# Side-chain changes in a minibinder against the ATP synthase epsilon chain

A proline in a loop, beside a stretch of hydrophobic strand residues, is the landmark of the site examined here on the ATP synthase epsilon chain from Dadabacteria bacterium.

Target sequence: MTEISTLAEKLRLKIITPEKLVFDGEVEELVAPGQMGEFGVLPGHVPFLSVLFPGRLRFRTEESGENTLIIHGGLADVKDDTISILTDQSENPEEVDVSAAKKDAEAFQKELDELQDAEPSQREELDKKLRIARARAGE

Starting minibinder, 87 residues: QEFFEEVEELSGEDRREWFMELMADAVQDHLDEFQGEPPENENRAELEGDDAIVVRINGKEKEFTLEEVSSIVELFQEILDWIRENQ

The two are predicted to dock like this:
Amino acid sequence: MTEISTLAEKLRLKIITPEKLVFDGEVEELVAPGQMGEFGVLPGHVPFLSVLFPGRLRFRTEESGENTLIIHGGLADVKDDTISILTDQSENPEEVDVSAAKKDAEAFQKELDELQDAEPSQREELDKKLRIARARAGE
Amino acid sequence: QEFFEEVEELSGEDRREWFMELMADAVQDHLDEFQGEPPENENRAELEGDDAIVVRINGKEKEFTLEEVSSIVELFQEILDWIRENQ
Repeated sequence: MTEISTLAEKLRLKIITPEKLVFDGEVEELVAPGQMGEFGVLPGHVPFLSVLFPGRLRFRTEESGENTLIIHGGLADVKDDTISILTDQSENPEEVDVSAAKKDAEAFQKELDELQDAEPSQREELDKKLRIARARAGE
Repeated sequence: QEFFEEVEELSGEDRREWFMELMADAVQDHLDEFQGEPPENENRAELEGDDAIVVRINGKEKEFTLEEVSSIVELFQEILDWIRENQ
């Protein structure tokens, strides 16, 4: 059996809010909710900086396999095989009320569908609430 | 016991400073992508105190705080908009 455990440099992930360090460790990959859809980061990824929408952040570690976290938007800063995720808030998907979140998502979607001639900021705020509710719901 | 409680309370403010420092680093990384000439491009982003980022570009300077916005994404977008306007 061939040991090809380190073909590329390792990826270091830090997830932080203004109030706490959520995660700091080595990961095999990260999938994040970007503005243009989900994007992935592997060791050797080129440097880049991106805004994240509210959604589910997924990452894989050797020790625990796949991990999922709900984030309320943020930034991803990738450089030197280190990913820094800065977010306002994170939530453990196992601790959210999925049924309530589905109900919230339906209500927010209805509000968005009925919104007319609204200022862009009103639409953006509702869209953020909808994205958070969908992330909680597993959608 | 009281000593433990006092230490824990102080760590909260240090943690905000740490977050804001990481935020300033992210803005600096963005500035570095501009690839300007070194003597004419002294663009920087620095943490000021424990709660503000001061951004300097092309001889202009502005301070941004998390307290002035509703989210870190809004803060970052305001910084990027200001950079665009002044580059």

All structures were modelled, and every statement about binding is a prediction drawn from the computed interface, not a measurement. Each variant was compared with the template, the best design up to that point. Changes always refer to the binder, whose second and third helices initially lay against the target.

## 1. V73S

Val73, in helix 3, rested against the target's Val51 and Gly74. Serine was predicted to leave binding about the same. It formed a hydrogen bond to the Gly74 backbone, which may have offset the lost packing. The template kept valine.

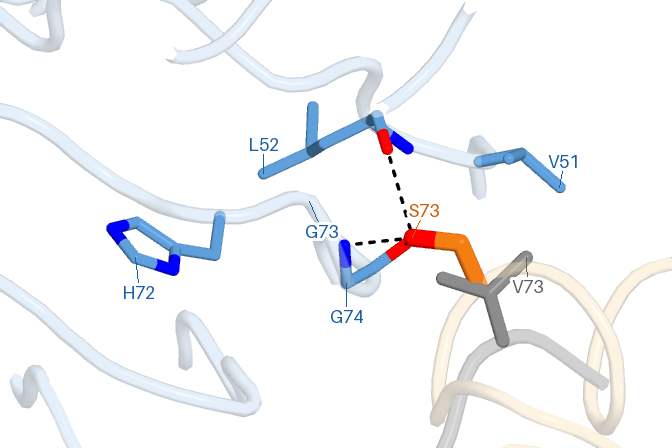
V73S, with the old side chain in gray, the new one in orange, and target residues including Val51 and Gly74 in blue. In every panel, a dashed line is a polar contact in that particular model; only those that persist from model to model count as bonds in the text.

## 2. R15M+D25N+D29G

In helix 2, Arg15 lay against the target's Glu19, Asp25 grazed its Asp77, and Asp29 formed a salt bridge with its Lys79 while sitting near Asp77. The predicted effect was strongly negative. No reliable bound arrangement emerged, so new contacts could not be assessed. Lost charge pairing or glycine's tendency to loosen a helix may have contributed, but no single change could be blamed.

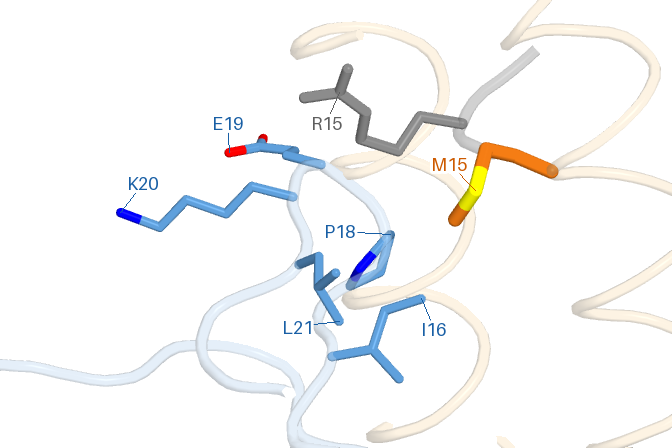
R15M, with the variant laid onto the template's pose, near the target's Pro18, Glu19 and Lys20.

## 3. F19V

Phe19, in helix 2, nestled among the target's Ile16, Thr17, Pro18 and Leu86. Valine was predicted to weaken binding greatly, and the variant could not be placed with confidence. A short, branched side chain probably could not span the patch covered by the ring.

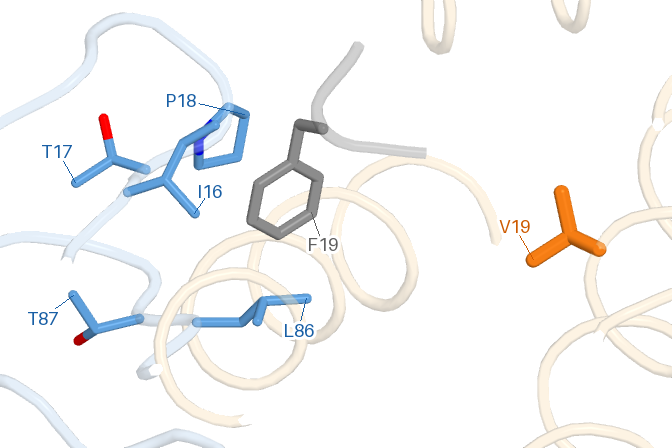
F19V, superimposed on the template's pose, with the target's Ile16, Pro18 and Leu86.

## 4. V7Y+Q77R+L80M

Val7 in helix 1 and Leu80 in helix 3 had no steady target contact, while Gln77 brushed the target's Val51. This variant was predicted to bind more tightly and became the template. Tyr7 reached the target's Lys20 and Leu21, and Arg77 formed a salt bridge with its Glu124. Met80 found no steady partner, and the binder's His30 left the target's Leu49. Added packing and charge pairing plausibly explained the gain, though their shares were not separated.

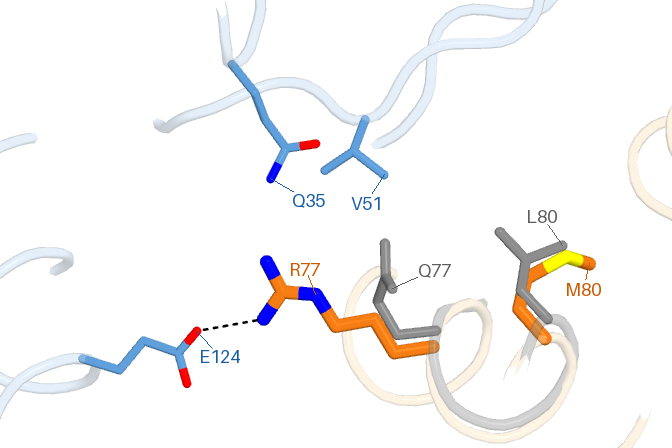
Q77R and L80M, with the target's Gln35, Val51 and Glu124.

## 5. F4L

Phe4, in helix 1, touched the target's Leu21 and Val22. The predicted effect of leucine was neutral, and it was not retained. Leu4 held only Leu21, while the binder's Tyr7 gained contacts with the target's Ile16 and Thr17, among other shifts that perhaps balanced out.

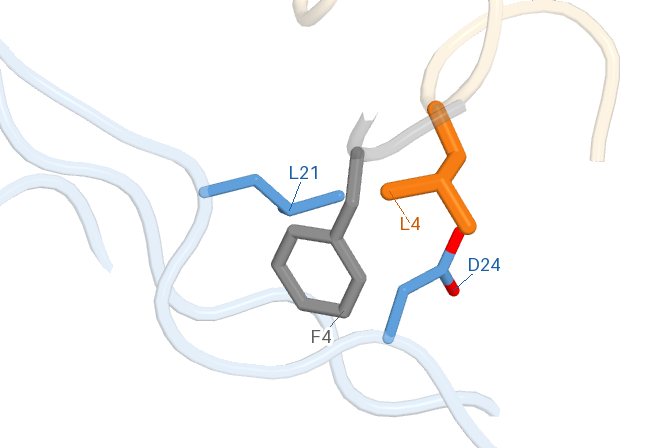
F4L, with the old binder laid onto the new pose, beside the target's Leu21 and Asp24.

## 6. F4I+A26N+R77N

Phe4 contacted the target's Leu21 and Val22, Ala26 in helix 2 sat against its Asp77, and Arg77 paired with its Glu124. Together these changes were expected to hurt. The replacements only skimmed the target, and the binder's Phe76 lost contact with the target's Leu49. Losing the salt bridge and loosening the packing were both plausible causes.

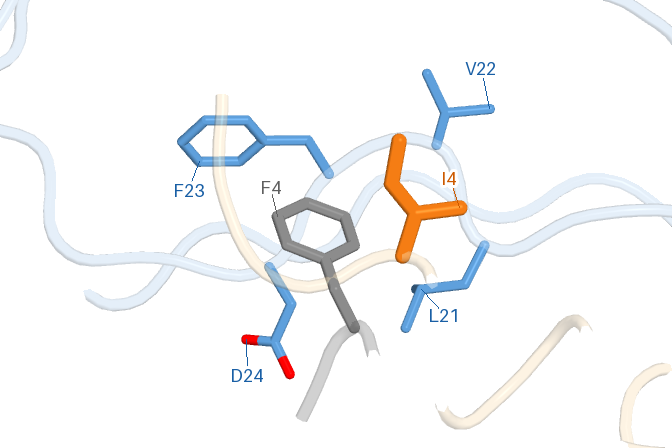
F4I, with the target's Leu21, Val22, Phe23 and Asp24.

## 7. V73S

Val73 still lay against the target's Val51 and Gly74, now in a template carrying V7Y+Q77R+L80M. Here serine was predicted to strengthen binding, and it was carried forward. Ser73 fitted against the target's Gly73 and Gly74 and hydrogen-bonded to its Asp88 through both backbone and side chain. The same change had been neutral in variant 1, which suggested that the value of this small polar residue depended on how the surrounding interface positioned it.

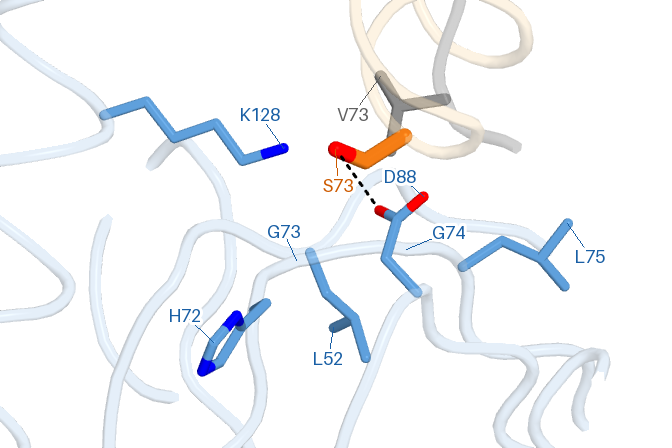
V73S, with target residues including Gly73, Gly74 and Asp88.

## 8. R16K

Arg16, in helix 2, leaned on the target's Pro18. Lysine was expected neither to help nor to hurt, so arginine stayed. Lys16 scarcely reached the proline but preserved the positive charge, suggesting that this packing mattered little.

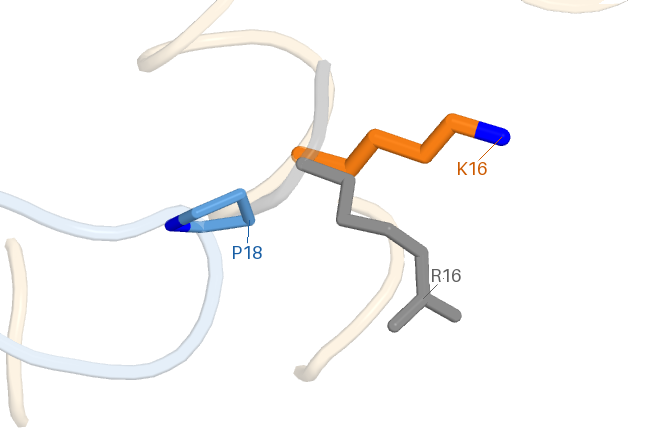
R16K beside the target's Pro18.

## 9. D29N

Asp29 paired with the target's Lys79 but also lay near its negatively charged Asp77. Predicted binding was essentially unchanged with asparagine, and the template stood. Asn29 still touched Lys79 without the salt bridge, so removing an attraction and a repulsion together may have cancelled out.

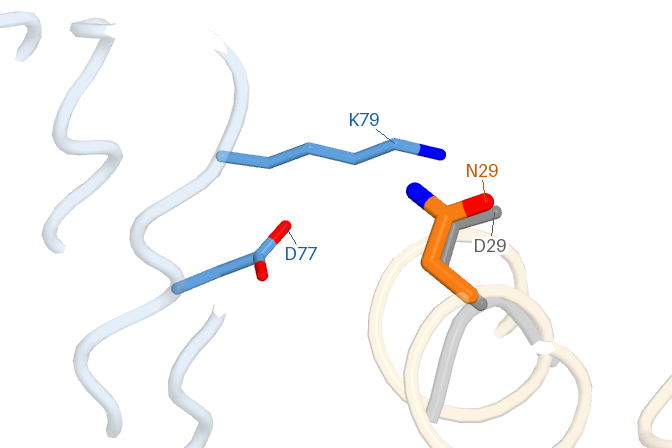
D29N, with the target's Asp77 and Lys79.

## 10. Q1S

Gln1, at the binder's amino terminus, made no lasting target contact. Serine had no appreciable predicted effect and was not kept. It made no lasting contact either, consistent with a position outside the interface.

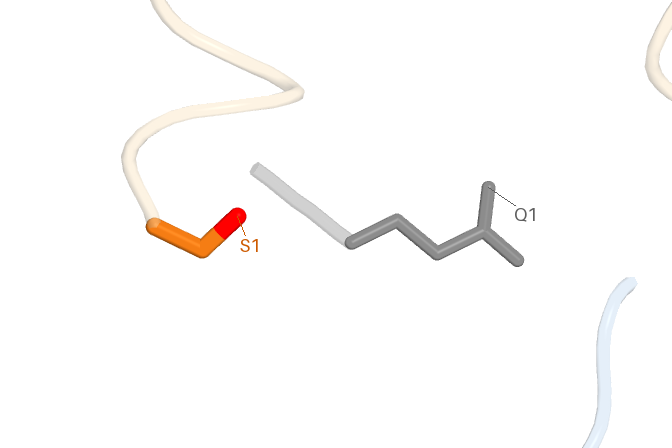
Q1S, with the old binder laid onto the new pose and no target residue near enough to draw.

## 11. I72Y

Ile72, in helix 3, touched the target's Pro18 and made a backbone hydrogen bond to its Asp88. The tyrosine variant was predicted to bind far more tightly and became the template. Tyr72 preserved both interactions and also packed against Asp88. Its broad ring probably filled the space between these target loops better, outweighing contacts lost by the binder's Phe4 and Glu33.

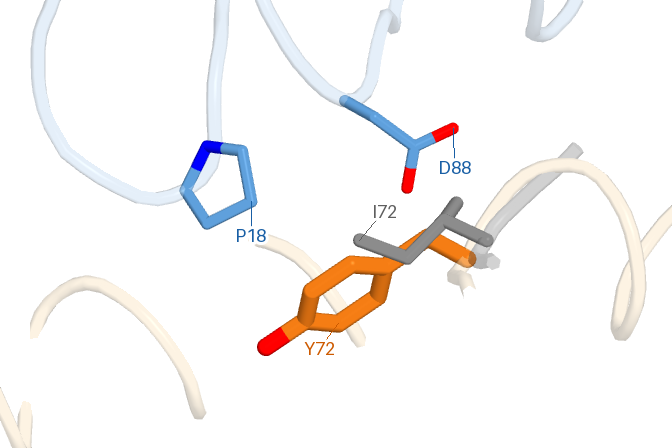
I72Y, with the target's Pro18 and Asp88.

## 12. R56S+L66A+E85A

Arg56 in strand 2, Leu66 in a loop and Glu85 in helix 3 all lacked steady target contacts in this template. The predicted effect was negative. The replacements likewise made none, but the binder's Tyr72 lost its packing against the target's Asp88. Direct contacts at the changed positions did not explain the result, and an indirect effect on the fold was possible.

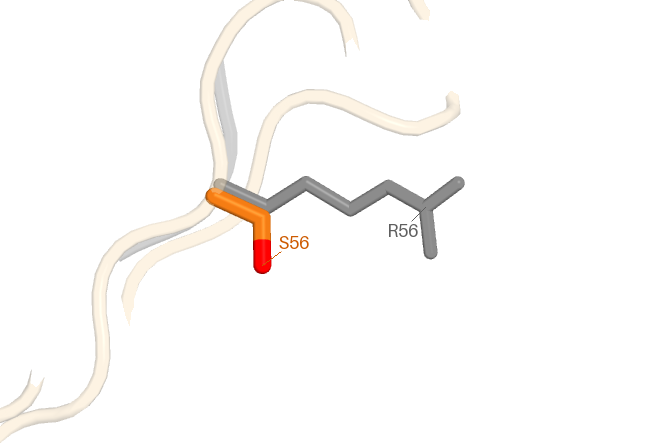
R56S, with no target residue close enough to be shown.

## 13. F3L+D29E+Y72D

Phe3, in helix 1, had no steady partner, Asp29 paired with the target's Lys79, and Tyr72 spanned its Pro18 and Asp88. This combination was predicted to bind far more weakly. Leu3 and Glu29 behaved much like their predecessors. Asp72 kept the backbone hydrogen bond but lost the ring's packing and brought negative charge close to Asp88. Contacts with the target's Glu19 and Leu75 also disappeared. Y72D was the likeliest cause, although it was not tested alone.

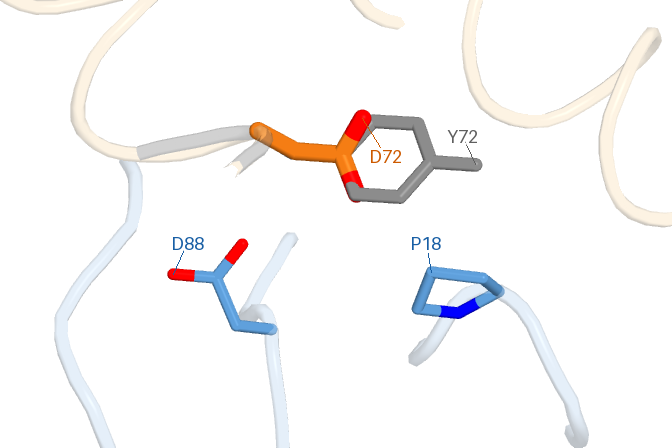
Y72D, with the target's Pro18 and Asp88.

## 14. E33R

Glu33, in helix 2, made only glancing contact with the target's Pro47. With arginine, predicted binding stayed level, and the change was not adopted. Arg33 settled against the target's Pro47 and Phe48, but this peripheral contact apparently added little.

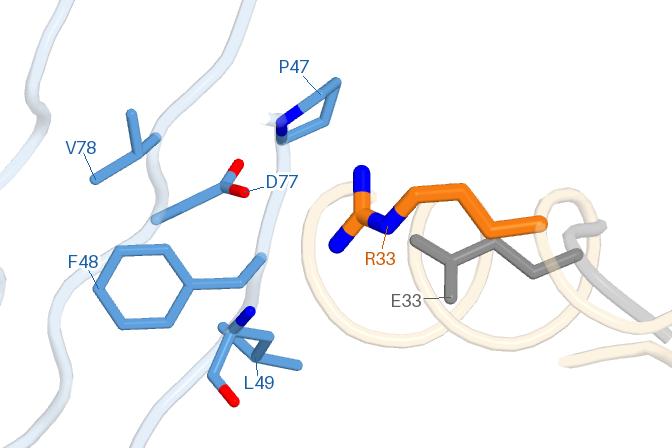
E33R, with target residues including Pro47 and Phe48.

## 15. E8D

Glu8, in helix 1, lay against the target's Leu21 and hydrogen-bonded to its backbone. Aspartate was expected to make little difference, and glutamate remained. The shorter Asp8 lost the packing but kept the hydrogen bond, possibly the more useful interaction.

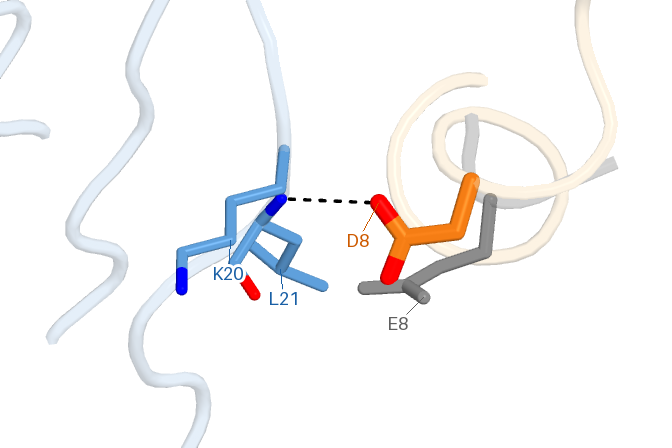
E8D, with the target's Lys20 and Leu21.

## 16. F76A

Phe76, in helix 3, covered the target's Leu49, Ser50, Val51 and Leu75. Alanine left predicted binding about the same and was not carried forward. Ala76 touched only Leu75, while the binder's Phe3 and Phe4 gained the target's Leu21, and its Phe19 gained the target's Thr87. These shifts may have compensated, though the contacts did not fully explain such tolerance.

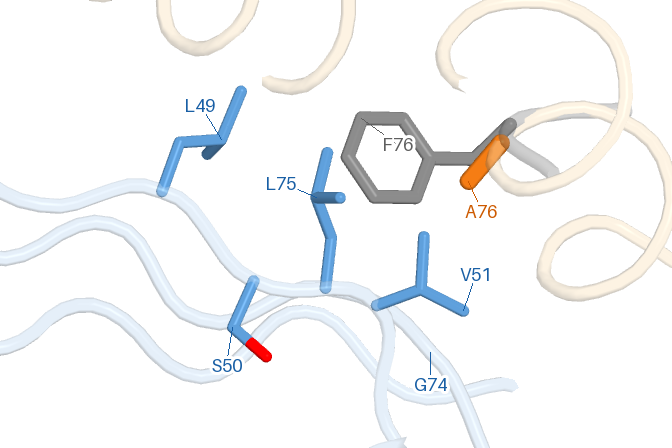
F76A, with target residues including Leu49, Val51 and Leu75.

## 17. F3L+E8D+E33R

Phe3 lacked a steady contact, Glu8 engaged the target's Leu21, and Glu33 grazed its Pro47. The combined predicted effect was neutral, leaving the template in place. Leu3 found no partner, Asp8 kept the hydrogen bond, and Arg33 met the target's Pro47 and Phe48. The latter two changes thus seemed to offer no more in combination than alone.

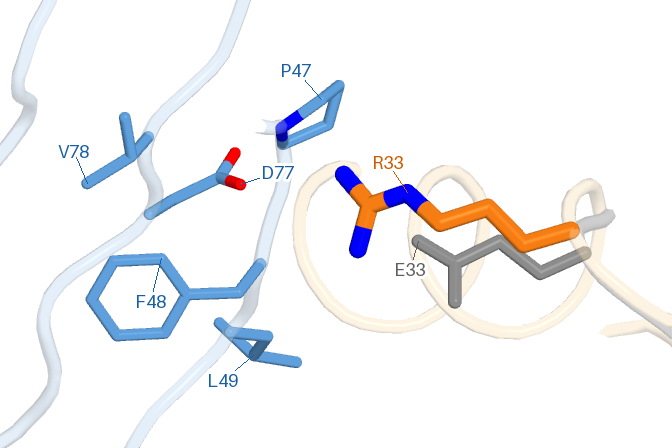
E33R in the combined variant, with target residues including Pro47, Phe48 and Leu49.

## The resulting design and what the predictions favored

The best design was variant 11, carrying V7Y+I72Y+V73S+Q77R+L80M, and it was predicted to bind far more tightly than the starting design.

Final sequence: QEFFEEYEELSGEDRREWFMELMADAVQDHLDEFQGEPPENENRAELEGDDAIVVRINGKEKEFTLEEVSSYSELFREIMDWIRENQ

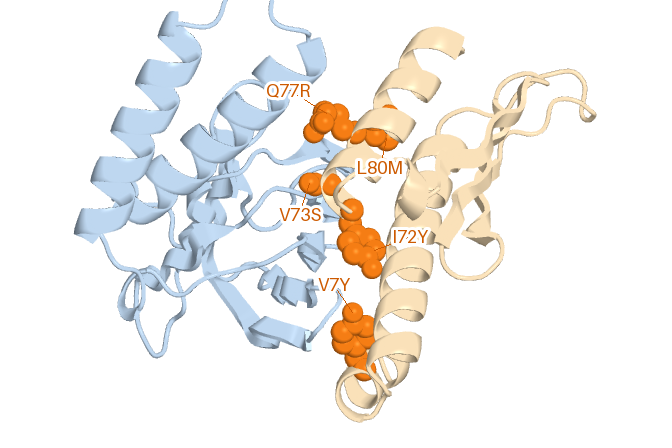
The final complex, with the target in pale blue, the binder in pale orange and side chains that differ from the start as orange spheres.

Above all, the predictions favored aromatic binder residues around the target's Pro18: Phe19 over the patch extending to Ile16 and Leu86, and Tyr72 reaching across to Asp88. Next to Tyr72, a small hydrogen-bonding serine at binder position 73 was favored once V7Y+Q77R+L80M was present. That set, supported only as a group, placed a tyrosine against the target's Lys20 and Leu21, a positive charge opposite its Glu124 and, in the final model, a methionine on its Leu49 and Val51.

Binder positions 4, 8, 16, 29, 33 and 76 tolerated the single changes tried, so contact with the target did not by itself mark a residue as essential. The predictions argued against shrinking Phe19 and, on the less direct evidence of combined changes, against an acidic residue at 72, removing Arg77 along with packing at 4 and 26, stripping charges from helix 2 while introducing glycine, and trimming side chains merely because they lay outside the interface.